Antibody substitutions against a VOC domain protein

A phenylalanine just past two loop glycines marks this site on a VOC domain-containing protein from the Terrabacteria group, beside strands rich in aromatic residues. All structures and outcomes here are computed predictions about the interface, not measurements.

Target: MSVMTVPAINSVAWFEFGTNQPEKVKEFYGELFDWKYVLNTNTPGVTYHSVMTPGAQQPAGGVWDSEGGFPDYAVFYVVVQDVAATVARAERLGAEVLMAPVSDSAGFTFARLRDTAGNHFGVFSAPAR

Starting antibody Fv: VH: QVQLVQSGAEVKKPGASVKVSCKASGYTFTDYLINWVRQAPGQGLEWMGWINIKSGKTDYAQKVQGRVTMTADTSTSTAYMDLRSLRSDDTAVYYCARVDMRDLSKPFDVWGQGTTVTVSS VL: DIVMTQTPLSLSVTPGQPASISCKSSQSITFPPPHNMIYWYLQKPGQPPQLLIYEVSNRFSGVPDRFSGSGSGTDFTLKISRVEAEDVGIYYCMQLHGVRYTFGQGTKVEIK

Co-folded model of the target and the binder:
């Protein structure tokens, strides 16, 4: 299987829980849906588990242990071609920018928004080749 | 009006302890973290840690781990920072600052006035 | 531990001219994100710090539009398009990494 099985542009491609009770979250969804968890070591000093859903060849989402330092949330991310352009268009449609576009050293770009009904979600783009 | 008002200046000898208070008013105290940040004379800002007022959970900077305790009293809307085994390099202005647990996008939007702690023999 | 490195440490600016302050983090932002964010504060003489820019590029309430933030990865910048006398003080970048906060060393801005 190739890492080139990239989700289609404009599809939901990641989800994330932020929680101060990560063991409860992992237990609940593990029992309910048979999800499995792998500790993510890419970000030292942060406790983050990737979520492996049944049959998946790559992680589908993550669980972040906020340790009481951040409000609880559950959000989805849509993969897009251009995050900055998507955010600009979302604002014209009436969305609120919660986290402006920011890029990591590997070239991923992501942002977080509130839709016109008040729901929190994210967008990201993969690195250009 | 939203305020954080800190206790007055302290002069201590090496090996002593200091307890600085930070009294909150004008907002719902239990909806926030209180962070402590210090600034040695002529130096920059150094984060020391936070306390989650509602849960009592804390997180401390590695440099002060084992010497600091952060507490709060919700009945008086007051947070405390207790620093033990003081050294001369603990001489600093100590600030408290808040973080809204409902919206972490704007940390340290309100600061206390600062408390000078001088550690000298 | 995260280290935030600011350059320059001191800046002397003619009124009305631009200024630029750089901030470099020892820990890059990664995807999927643990909440890594960059903030800028101004400490005017004799005052506590005050928030200027939140989440890389958003101006806090009451901050003039001559202030702007930008950056990605490990490299972030605060720009002042036209420096005024009231802008004097020490500017700090700060990173929230996970649930921990780290300040840069500060950049002193003076009017010449």
């Amino acid at each position: 299987m190739s890492v080139m099985t990239v989700p289609a542009i404009n599809s939901v491609a990641w989800f994330e829980f932020g929680t101060n009770q990560p063991e409860k979250v992992k237990e609940f969804y593990g029992e309910l849906f048979d999800w499995k968890y792998v500790l993510n070591t890419n970000t030292p000093g942060v406790t983050y588990h990737s979520v492996m859903t049944p049959g998946a060849q790559q992680p589908a989402g993550g669980v972040w242990d906020s340790e009481g330092g951040f409000p609880d949330y559950a959000v989805f991310y849509v993969v897009v071609q251009d995050v900055a352009a998507t955010v600009a268009r979302a604002e014209r449609l009436g969305a609120e920018v919660l986290m402006a576009p920011v890029s990591d050293s590997a070239g991923f770009t992501f942002a977080r928004l509130r839709d016109t009904a008040g729901n929190h979600f994210g967008v990201f783009s993969a690195p250009a080749r | 009006q939203v305020q954080l008002v800190q206790s007055g200046a302290e002069v201590k000898k090496p090996g002593a302890s200091v307890k600085v208070s930070c009294k909150a008013s004008g907002y719902t105290f239990t909806d926030y973290l209180i962070n402590w940040v210090r600034q040695a004379p002529g130096q920059g800002l150094e984060w020391m840690g936070w306390i989650n007022i509602k849960s009592g959970k804390t997180d401390y900077a590695q440099k002060v781990q084992g010497r600091v305790t952060m507490t709060a009293d919700t009945s008086t809307s007051t947070a405390y920072m207790d620093l033990r085994s003081l050294r001369s390099d603990d001489t600093a202005v100590y600030y408290c600052a808040r973080v809204d647990m409902r919206d972490l996008s704007k940390p340290f939007d309100v600061w206390g006035q600062g408390t000078t702690v001088t550690v000298s023999s | 531990d995260i280290v935030m490195t600011q350059t320059p440490l001191s800046l002397s600016v003619t009124p009305g001219q631009p200024a630029s302050i750089s901030c470099k983090s020892s820990q890059s932002i990664t995807f999927p994100p643990p909440h890594n964010m960059i903030y800028w504060y101004l400490q005017k003489p004799g005052q506590p710090p005050q928030l200027l820019i939140y989440e890389v590029s958003n101006r806090f309430s009451g901050v003039p539009d001559r202030f702007s933030g930008s950056g990605s990865g490990t490299d972030f910048t605060l720009k002042i398009s036209r420096v005024e006398a009231e802008d004097v003080g020490i500017y700090y970048c700060m990173q929230l990494h996970g649930v921990r906060y780290t300040f840069g060393q500060g950049t002193k801005v003076e009017i010449k």

Numbering is sequential along each chain. Binder residues carry VH or VL; unlabelled residues, like that phenylalanine, F70, are the target's.

1. How does VH M101Y with VL P32L/V99W affect binding? VH M101 rests on G69, F70 and P71, VL P32 on W14 and Y48, and VL V99 on W64, S66 and G69. Result: Very negatively, by prediction. No reliable pose emerges. The larger side chains may crowd the site, but none can be blamed individually.

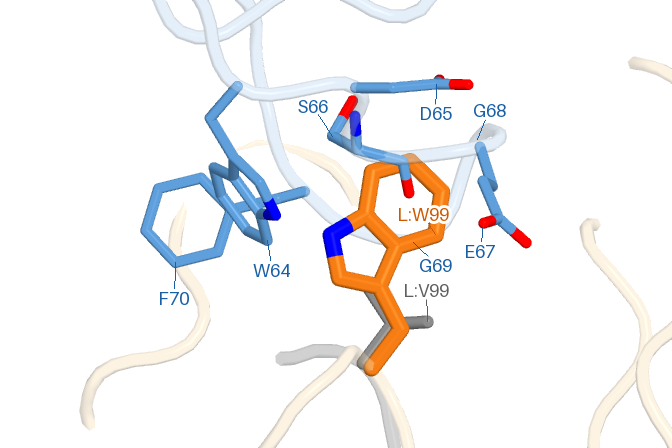
VL V99W overlaid on the earlier pose near W64, S66 and G69, with the old side chain gray, the new orange and the target blue. Each close-up shows one of several predicted models, with close polar atoms joined by dashes; some don't hold up in repeat predictions, and the text doesn't count them.

2. Is binding preserved with VH M101S and VL P33M? The original methionine covers G69, F70 and P71, and the proline meets F110. Result: Yes, essentially preserved in the model, and the start remains the running best. VH S101 only grazes its loop, while VL M33 reaches V46, Y48 and W64, so gains may offset losses.

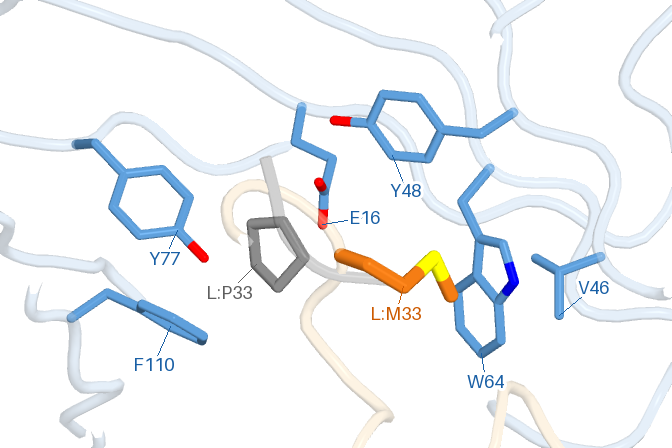
VL P33M with V46, Y48, W64 and F110.

3. Is this a worse binder after VH P107E and VL T30V/P34L? VH P107 has no stable contact, VL T30 hydrogen-bonds to T43, and VL P34 touches V46. Result: Yes, it is predicted to bind far worse. Valine cannot make threonine's side-chain hydrogen bond, but without a dependable pose the cause stays unclear.

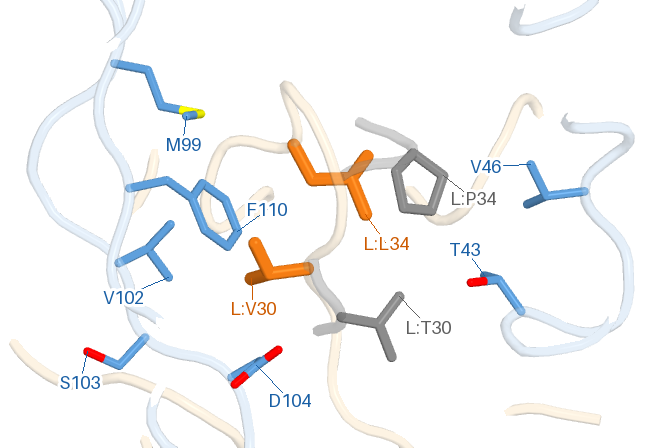
VL T30V/P34L overlaid on the earlier pose near T43, V46 and F110.

4. Would I regret ordering VH D103T, which replaces an aspartate with no lasting target contact? Result: No, predicted binding improves, and this mutant becomes the running best. The threonine merely brushes F70 and L98. Elsewhere, VL contacts form with T43, N42 and E16 while others lapse. Removing the charge may help indirectly, by changing how the loops settle.

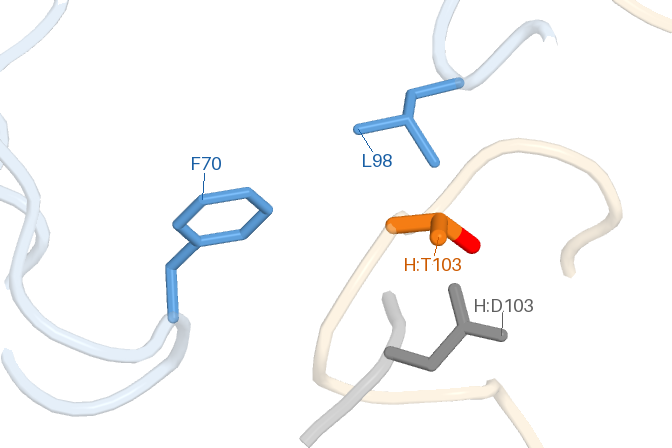
VH D103T with F70 and L98.

5. Does VL P33V/H35F outperform the running best? The proline now lies against T43 and Y48; the histidine hydrogen-bonds to E16 and touches Y48 and W64. Result: Yes, it outperforms in the model, and both substitutions are kept. In a shifted pose, VL V33 meets F110 and VL F35 sits among W64, F70, R112 and H120. Nonpolar side chains plausibly suit this aromatic surface, though their contributions cannot be separated.

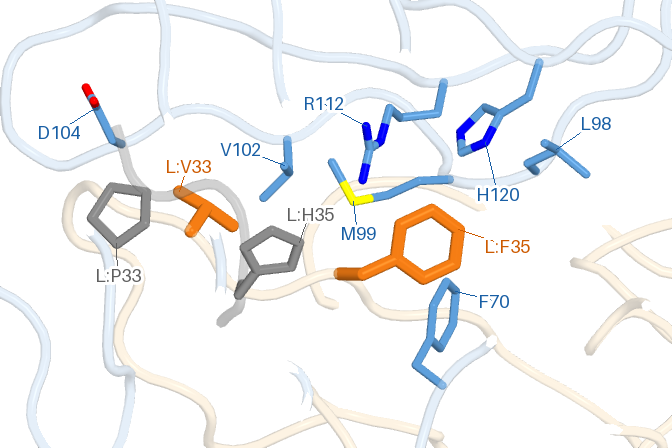
VL P33V/H35F with F70, V102, R112 and H120.

6. What is the impact of VH V99T, at a CDR-H3 position lacking any consistent target contact? Result: Strongly negative, as computed. Threonine makes no stable contact either, yet the pose moves, losing packing on P71 and backbone hydrogen bonds to N42 and T43. The valine may support the loop from within, where a hydroxyl fits poorly.

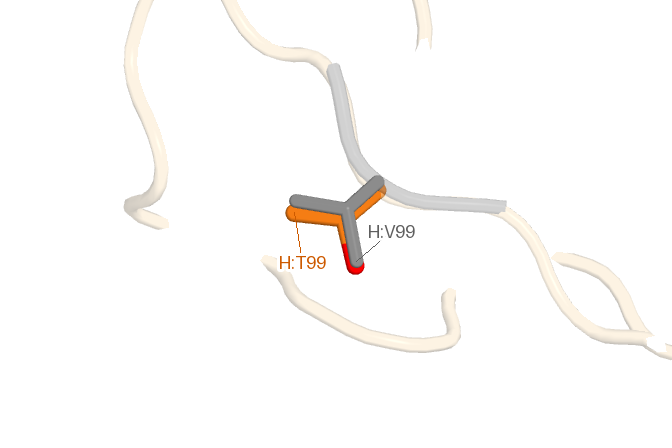
VH V99T, with the old binder overlaid on the new pose and no target residue close enough to draw.

7. Does binding survive VH R102K/L104F with VL P32L? VH R102 skims P71, and VH L104 covers F70 and P71. VL P32 touches N40, T43, V46 and Y48, and its backbone hydrogen-bonds to T43. Result: No, predicted binding is greatly reduced. VH K102 gains a backbone hydrogen bond to R114, but VH F104 keeps only F70 and VL L32 only Y48. The pose shifts, breaking hydrogen bonds to T43 and S105. Both mutants carrying VL P32L fare badly, suggesting that proline shapes CDR-L1, although neither isolates it.

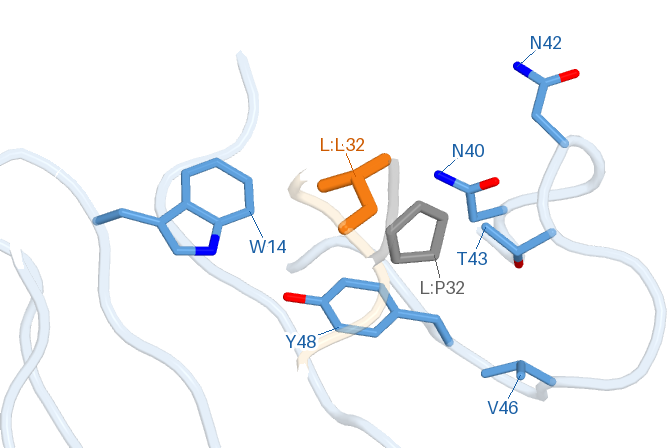
VL P32L with N40, T43, V46 and Y48.

8. Is the binder worse after VH S105D, where the serine only grazes R114? Result: Yes, its computed binding is far worse. The aspartate lightly touches L98, while VL F31 loses its backbone hydrogen bond to N42 and VL F35 leaves R112. The added charge may be awkward in this pose, but the contacts explain little of so large a drop.

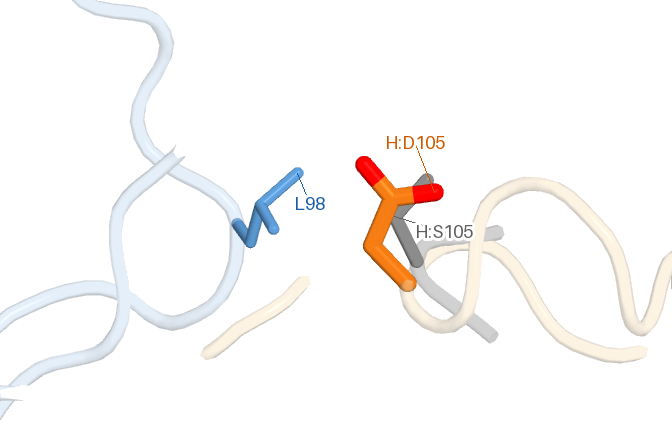
VH S105D near L98, with the old binder overlaid on the new pose.

9. Would I regret ordering VH N52V with VL F31L? The asparagine hydrogen-bonds to the G68 backbone. The phenylalanine lies against Y48 and F110, its backbone bonding to N42 and T43. Result: Probably; predicted binding gets much worse. The pose moves, VH V52 scarcely reaches G68 and G69, and VL L31 meets D104 and F110. Lost hydrogen bonds, the lost ring or both could be responsible.

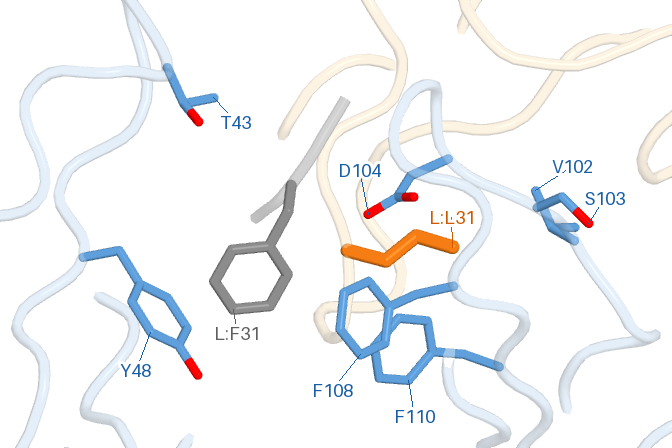
VL F31L with T43, Y48, D104 and F110.

10. Does VH S105D/P107E with VL P34V beat the running best? VH S105 grazes R114, VH P107 has no regular partner, and VL P34 touches V46. Result: Yes, it is predicted to bind better, and all three substitutions carry forward. The pose shifts, bringing VL V34 against F70 and Y73, and VH L104 against Y73 and H120. Neither acidic residue holds a target contact. New aromatic packing may explain the gain, but no substitution earns sole credit. VH S105D, harmful alone, is tolerated in this company.

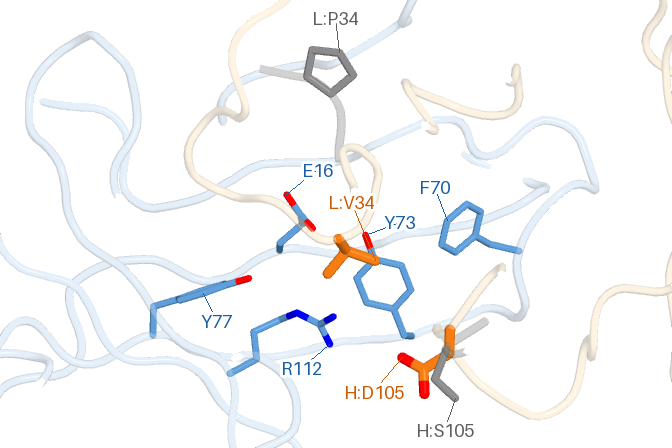
VL P34V and VH S105D near F70, Y73 and R112, with the old binder overlaid on the new pose.

11. How would you describe the impact of VH W50Q with VL V56I/H97F? The tryptophan lies over G68 and G69, the valine touches V102, and the histidine hydrogen-bonds to the P44 backbone. Result: Sharply negative, the prediction says. In an altered pose, VH Q50 hardly touches G69, VL I56 disengages, and VL F97 rests on V46. Losing a flat ring over the glycines, or the bond to P44, may contribute.

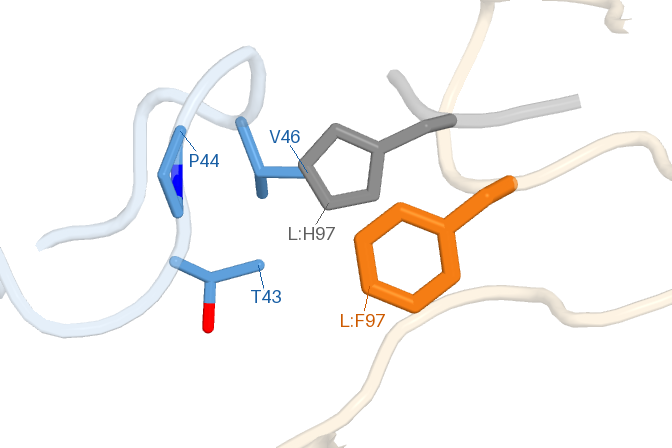
VL H97F with T43, P44 and V46.

12. Is binding preserved in VL S28A/F31Y/V99I? VL S28 hydrogen-bonds to target S105, VL F31 nestles among Y77, F108, F110 and F124, and VL V99 meets W64 and G69. Result: No, modelled binding falls steeply. The pose changes; isoleucine keeps both partners, but alanine loses contact, and tyrosine leaves the aromatic cluster to skim N40, N42, T43 and D104. Its hydroxyl may suit that pocket poorly, though the lost serine bonds could also matter.

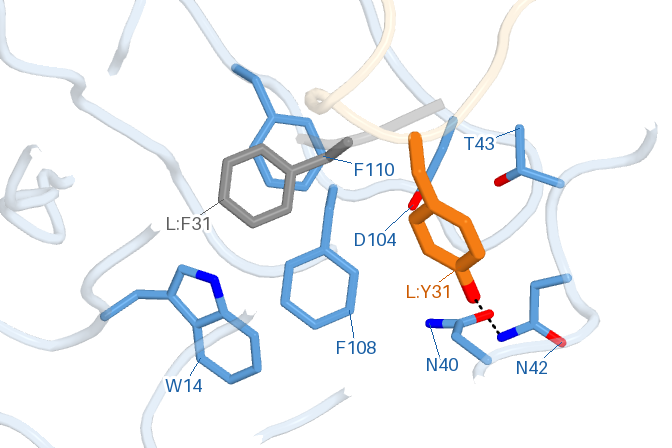
VL F31Y with N42, T43, D104, F108 and F110.

13. Is VL G98L a worse binder than the running best? The glycine makes glancing contact with V46, W64 and F70. Result: Yes, it is expected to bind far worse. Leucine presses on V46, and the shifted pose separates VL S28 from target S105 and VL F31 from Y77. CDR-L3 probably needs glycine's small size or backbone freedom here.

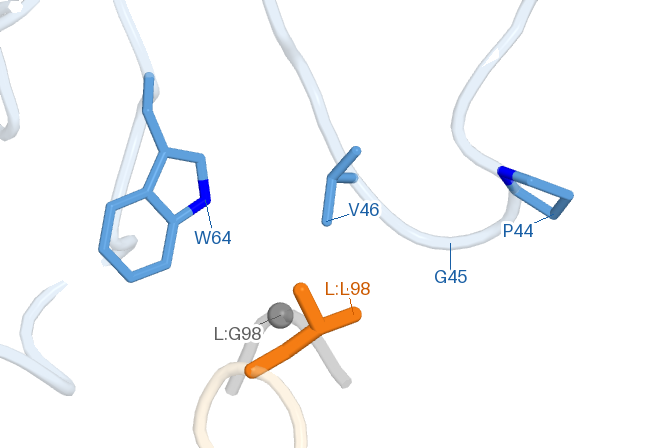
VL G98L with P44, G45, V46 and W64.

14. Is VH L104Y an order I'd regret? The leucine sits against P71, Y73 and H120. Result: Probably; computed binding gets worse. Tyrosine keeps P71 and H120 but trades Y73 for F70. VL L96 loses F70, and VL hydrogen bonds to the L98 and S103 backbones disappear. The larger ring may displace neighbouring contacts.

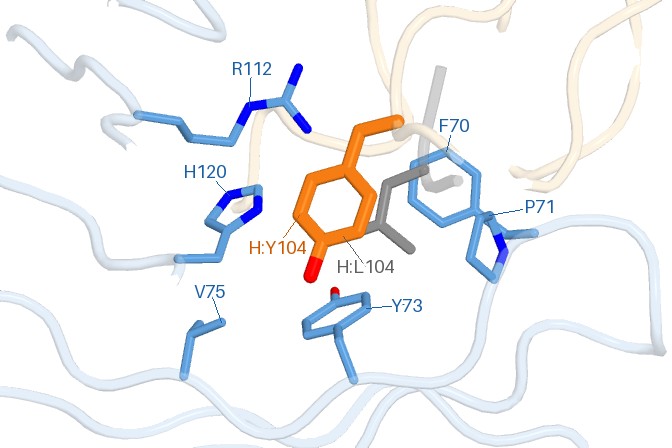
VH L104Y with F70, P71, Y73 and H120.

The best design is mutant 10, combining VH D103T/S105D/P107E with VL P33V/P34V/H35F. It is predicted to bind far better than the start, with a confidently modelled interface.

Final design: VH: QVQLVQSGAEVKKPGASVKVSCKASGYTFTDYLINWVRQAPGQGLEWMGWINIKSGKTDYAQKVQGRVTMTADTSTSTAYMDLRSLRSDDTAVYYCARVDMRTLDKEFDVWGQGTTVTVSS VL: DIVMTQTPLSLSVTPGQPASISCKSSQSITFPVVFNMIYWYLQKPGQPPQLLIYEVSNRFSGVPDRFSGSGSGTDFTLKISRVEAEDVGIYYCMQLHGVRYTFGQGTKVEIK

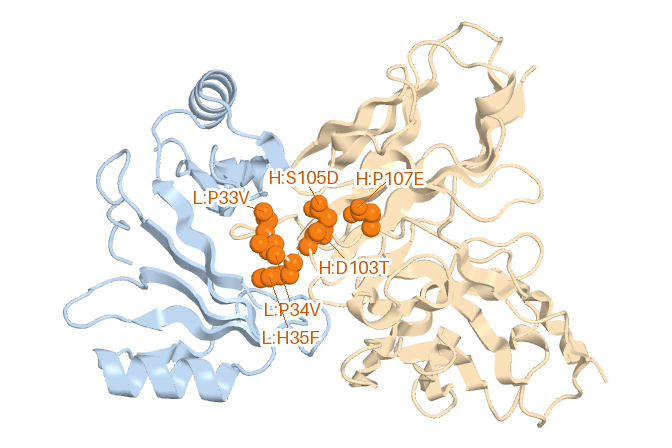
The final complex, with the target pale blue, the binder pale orange and the substituted side chains as orange spheres.

What does this target want? The predictions favor a nonpolar CDR-L1 against its aromatic surface: phenylalanine at VL 31 among Y77, F108, F110 and F124, proline at VL 32 on W14, and valine, valine and phenylalanine at VL 33 to 35. Along G68 to Y73, they favor the flat ring of VH W50 and the aliphatic VH M101 and VH L104, although the methionine proves replaceable in one combination. VH N52, VL S28 and VL H97 supply hydrogen bonds to the target's backbone, and threonine is preferred to aspartate at VH 103.

The predictions argue against leucine at VL 98, tyrosine at VH 104, threonine at VH 99 and VH S105D alone. Replacing VL F31 or VL P32 also looks risky, though that evidence comes only from combined substitutions. Because the pose shifts readily, each preference may depend on its neighbours.